Student: The target is bacterial carboxy-S-adenosyl-L-methionine synthase: MQEIINSDKVFREKLENLPDFEFNTKVAGVFDDMVSRSVPFYDELQRMTSELAGNYAQFGTNVYDLGCSTGTTMLLMDKTIQDGIKFIGIDDSEEMIIKCKEKLDNFKLNRDIELQMADFTKKVPVENASVVAMVLVLQFIRPIHRLDIVRKIYNGMVKNGVFIFIEKILAEQKSFNREYIDYYYDFKRRNNYSELEISQKREALENVLIPYKTSENITMLQDAGFKEVEVFFRWYNFTGIIAKKL

The starting design is a 63-residue minibinder: MTADQLLKKFFSNRHYEAMSAVIENNMDIYGGLVQRVDDAEDGSDDQEELFLELLAMLFGEIF

Where do they meet?

Tutor: Binder helix 4 lies along a largely hydrophobic stretch of the target that includes F23, V27, V30, F31 and M34. Helix 2 reaches the target's F140 and a polar patch around S69, D91 and D92. All structures and binding effects here are computed, not measured. Each trial modifies the incumbent, the best design so far.

Student: Binder F10, in helix 1, touches target F23, N24, V27 and E95, with a backbone hydrogen bond to S93. If we introduce F10→Q, should we expect improvement?

Tutor: Yes, improvement is expected, and this becomes the incumbent. Q10 hydrogen-bonds to target N24 and K99, while binder S12 gains a hydrogen bond to target D91. An amide probably suits these polar neighbours better than a phenyl ring.

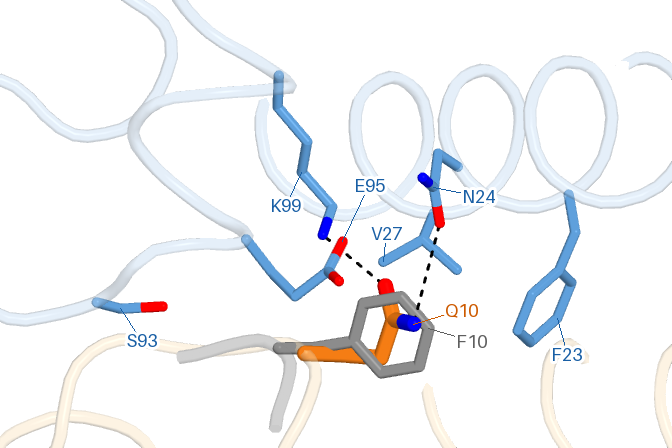
F10→Q beside target F23, N24, E95 and K99, with the old side chain gray, the new one orange and target residues blue. These views use one predicted model apiece and draw its polar contacts as dashes; only those that persist from model to model count as bonds in the text.

Student: Binder I29 touches target L196 and Q200, and binder E61 touches target K201. What happens with I29→W plus E61→D?

Tutor: Predicted binding stays put, and so does the incumbent. W29 meets target S199, and D61 forms a salt bridge with target R202. Contacts lost elsewhere may offset these gains.

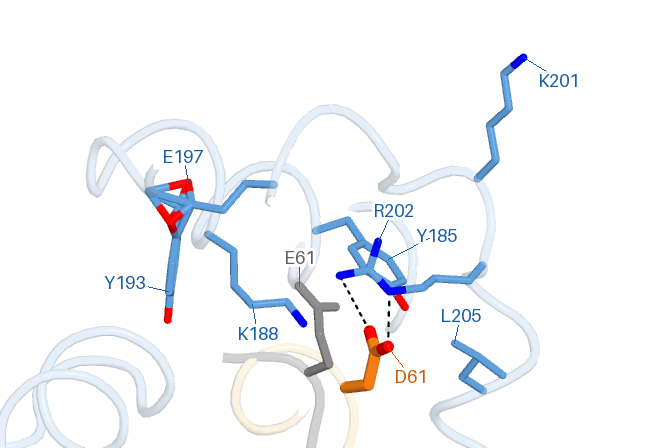
E61→D near target K201, R202 and L205.

Student: Binder F59, in helix 4, rests against target V30, F31 and M34. Does F59→L make it bind better?

Tutor: Yes, predicted binding rises sharply, and the change is kept. Leucine touches the same three residues, so those contacts alone don't explain it. A smaller hydrophobic group may let the binder settle better: its A18 and A21 regain contact with target F140 and V208.

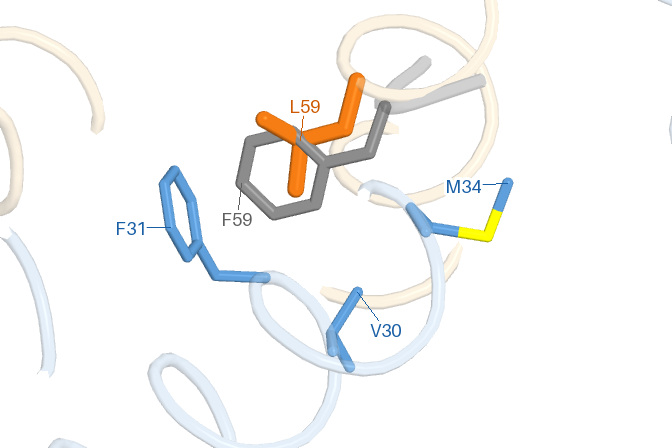
F59→L against target V30, F31 and M34.

Student: In the same helix, L55 touches target V27 and V30, and G60 makes a backbone hydrogen bond to target K188. Should we expect a gain from L55→S with G60→A?

Tutor: Yes, a gain is predicted, and both enter the incumbent. S55 only grazes target V30, while A60 keeps the backbone bond and adds target Y193. Alanine may steady the helix, or serine may ease crowding; this trial cannot separate them.

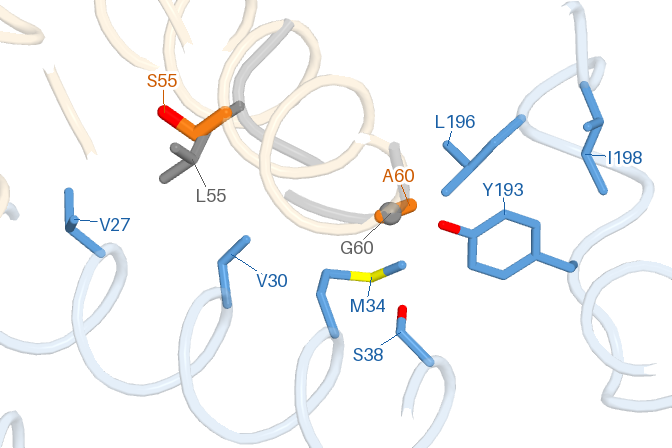
L55→S and G60→A with target V27, V30, M34 and Y193.

Student: Binder D38, in helix 3, has no lasting target contact, and A60 meets target K188 and Y193. What happens with D38→N and A60→G?

Tutor: Expect no meaningful change, so the incumbent stands. N38 makes no lasting contact either. Glycine loses Y193 but keeps the bond to K188, suggesting that alanine's methyl group matters little.

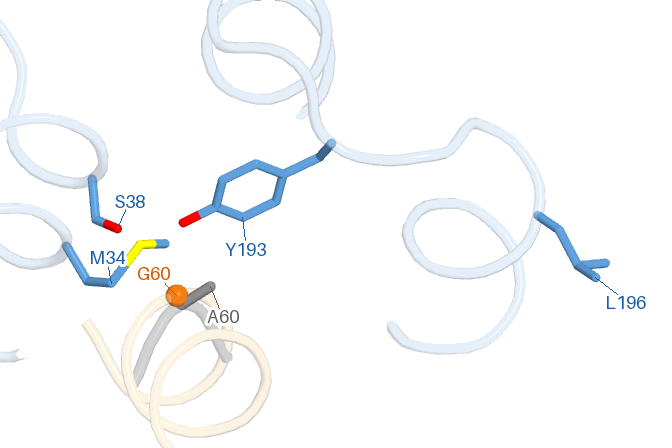
A60→G near target M34, S38, Y193 and L196.

Student: Binder E48, in helix 4, leans on target F23. Does E48→Q help?

Tutor: No, predicted binding is about the same, and E48 stays. Glutamine also touches F23, so that contact probably needs no negative charge.

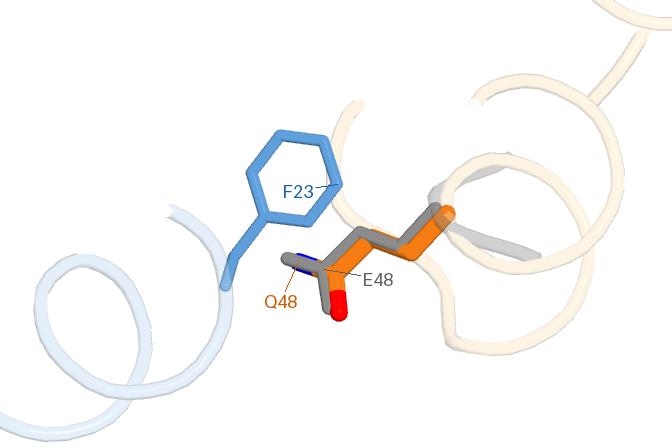
E48→Q beside target F23.

Student: Back at binder A60, beside target K188 and Y193, should we expect improvement from A60→M?

Tutor: No, expect much the same binding, so alanine remains. Methionine holds the backbone bond and trades Y193 for target M34, L196 and I198. There seems to be room here, but little reward for filling it.

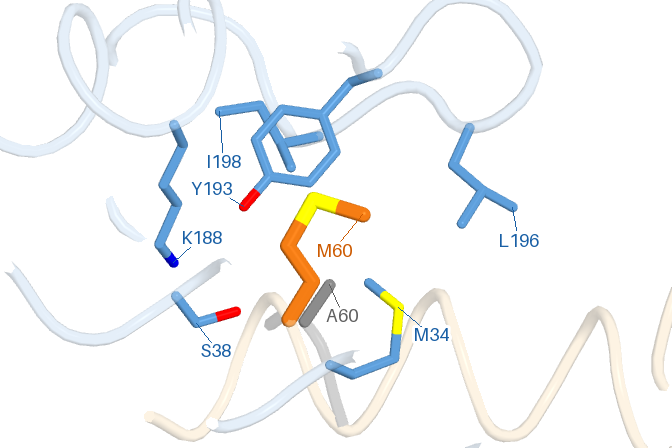
A60→M among target M34, K188, Y193, L196 and I198.

Student: What happens when E48→K, at the contact with target F23, joins A60→G, next to target K188 and Y193?

Tutor: Modelled binding holds level, and neither is kept. K48 still touches F23, and G60 retains only the bond to K188. Both positions appear tolerant, unless the effects cancel.

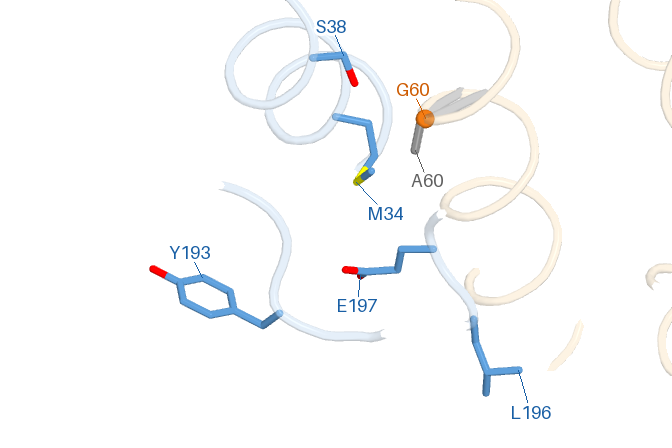
A60→G with target M34, Y193, L196 and E197.

Student: Does E48→K alone improve on the glutamate lying against target F23?

Tutor: No, the prediction is about the same, leaving the incumbent in place. Lysine keeps F23 and adds a salt bridge to target D20, perhaps worth little in competition with water. Since K48 fares similarly with alanine or glycine at 60, the earlier paired gain may owe more to L55→S.

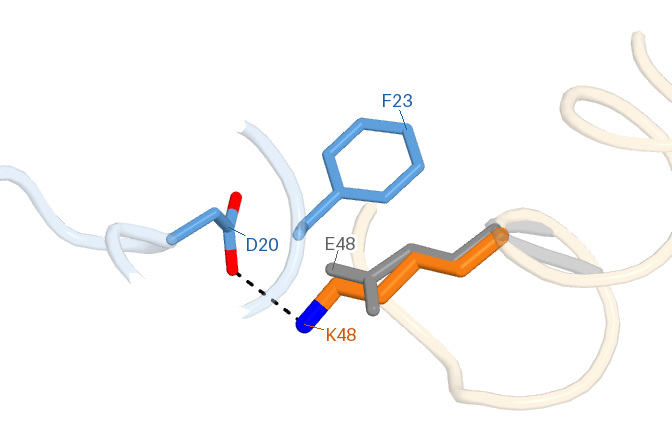
E48→K beside target D20 and F23.

Student: Binder I29 now touches target S199, and L52 lies against target F23, K26 and V27. If we introduce I29→S and L52→D, should the binder improve?

Tutor: No, expect a decline; both are dropped. S29 just brushes target K201, and D52 exchanges leucine's partners for target V30. A carboxylate on this hydrophobic surface is a plausible cause, though I29→S may contribute.

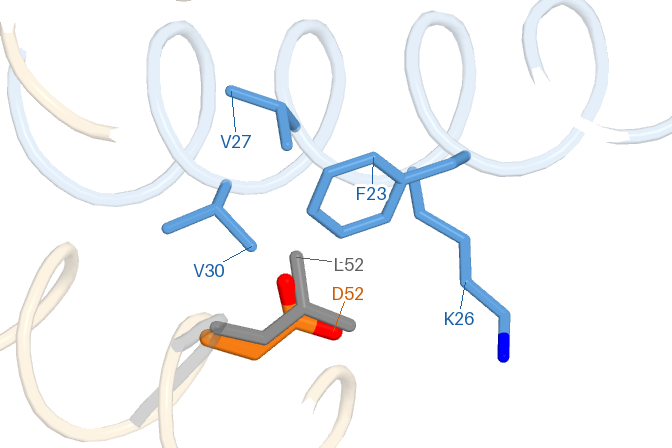
L52→D with target F23, K26, V27 and V30.

Student: Binder Q10 bonds to target N24 and K99 and touches F23 and V27. In the adjoining binder loop, F11 contacts target V27 and F31. What happens with Q10→W plus F11→K?

Tutor: Predicted binding falls steeply, so the incumbent holds. W10 still touches F23 and V27 but lacks glutamine's side-chain hydrogen bonds, while K11 loses F31 and hardly reaches the target. Either loss could be responsible.

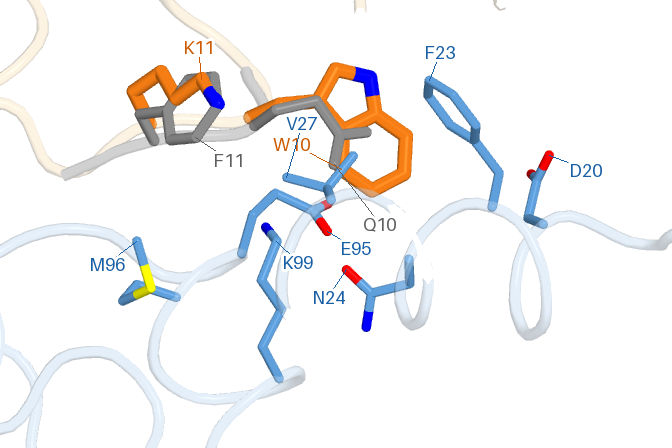
Q10→W and F11→K near target F23, N24, V27 and K99.

Student: Binder K9 touches target E95, and Q10 has those bonds to N24 and K99. Does K9→L with Q10→K bind better?

Tutor: No, computed binding is about level, and neither carries forward. L9 still touches E95. K10 keeps a hydrogen bond to N24 and the backbone bond to K99, adding a salt bridge with E95. A long polar side chain may be what suits position 10.

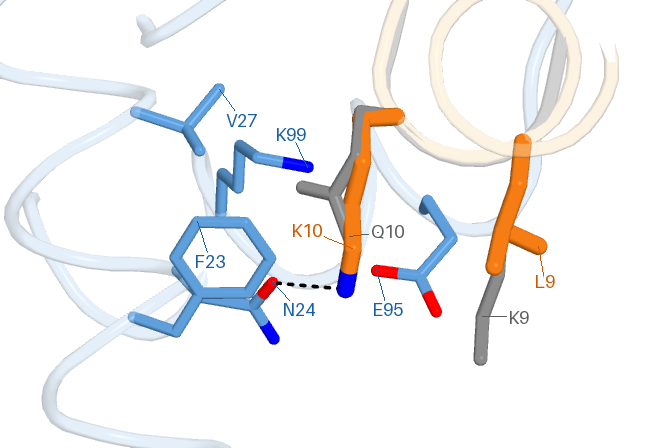
K9→L and Q10→K beside target F23, N24, E95 and K99.

Student: Binder E61 now only skims the target, around K188, S199 and L205. Should we expect E61→M to help?

Tutor: No, expect no real difference, so E61 stays. Methionine settles against target I198, S199 and L205, but these contacts appear to add little.

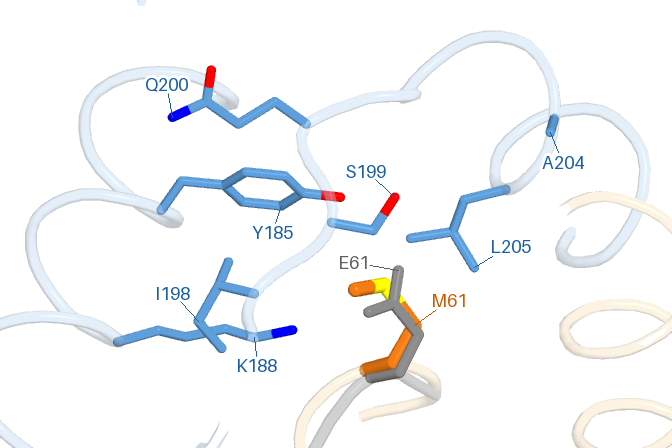
E61→M near target I198, S199 and L205.

Student: Binder N26, in the loop between helices 2 and 3, scarcely reaches target A204. What happens with N26→I?

Tutor: Predicted binding drops greatly, and N26 is retained. Isoleucine finds no stable contact. Farther away, binder Q10 loses its backbone bond to target K99, F11 leaves target F31, and S12 loses its bond to target D91. Asparagine adopts turn conformations that branched isoleucine resists, so the loop may help position the binder.

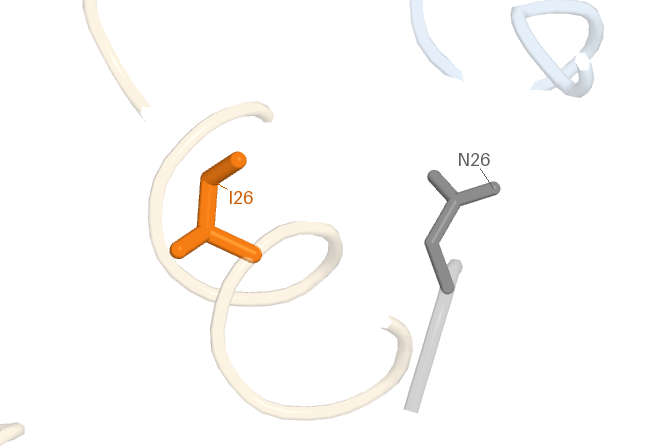
N26→I, with the old binder laid onto the new pose and no target residue close enough to draw.

Student: Binder L59 touches target V30, F31 and M34, and A60 meets target K188 and Y193. Does L59→K with A60→Q improve binding?

Tutor: No, it is predicted to bind far worse, and both are discarded. K59 loses V30, while Q60 keeps the backbone bond and touches target M34, N192 and L196. Since position 60 tolerates glycine and methionine, the likelier cause is lysine's charge on a hydrophobic patch, though that change is not isolated.

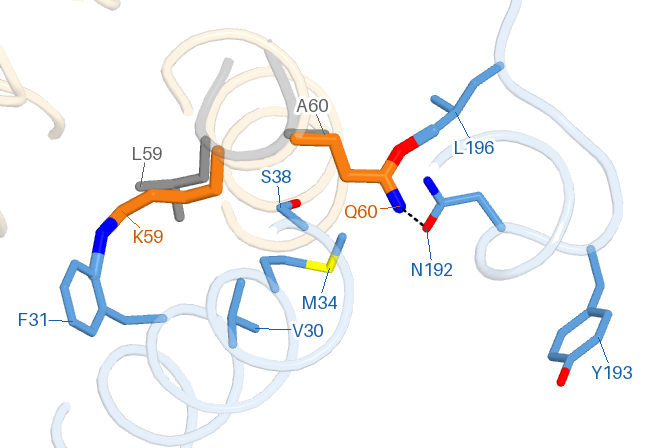
L59→K and A60→Q among target V30, F31, M34, N192 and L196.

Student: Which design ranks best overall?

Tutor: The one carrying F10→Q, L55→S, F59→L and G60→A, predicted to bind far better than the start, with a confidently modelled interface: MTADQLLKKQFSNRHYEAMSAVIENNMDIYGGLVQRVDDAEDGSDDQEELFLELSAMLLAEIF

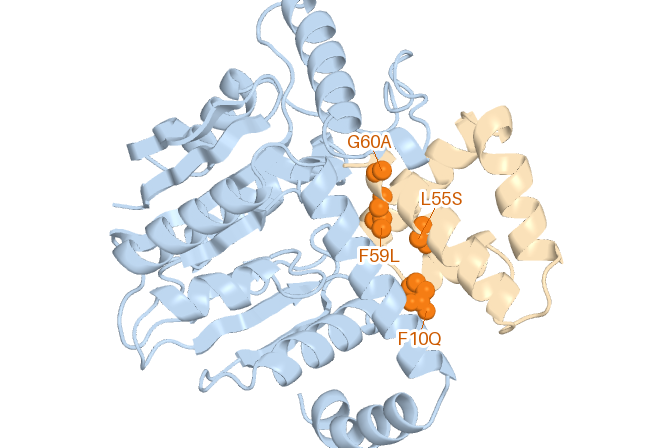
The final complex, with the target pale blue, the binder pale orange and side chains that differ from the start as orange spheres.

Student: So what does this target want from a binder?

Tutor: The predictions favor hydrophobic side chains along the target's F23 to M34 stretch: leucine over phenylalanine at binder position 59 and, judging from paired changes, F11 and L52. They also favor a hydrogen-bonding residue at 10, probably a small one at 55, and asparagine over isoleucine at 26.

In the model, binder R14 forms salt bridges with target D91 and D92, while binder H15, A18, I62 and F63 surround target F140, though no trial varies them. Binder positions 48, 60 and 61 look tolerant, and extra contacts there bring no clear predicted gain. The predictions argue against charges at 11, 52 and 59, and against assuming that a loop residue is free to change because it makes little contact.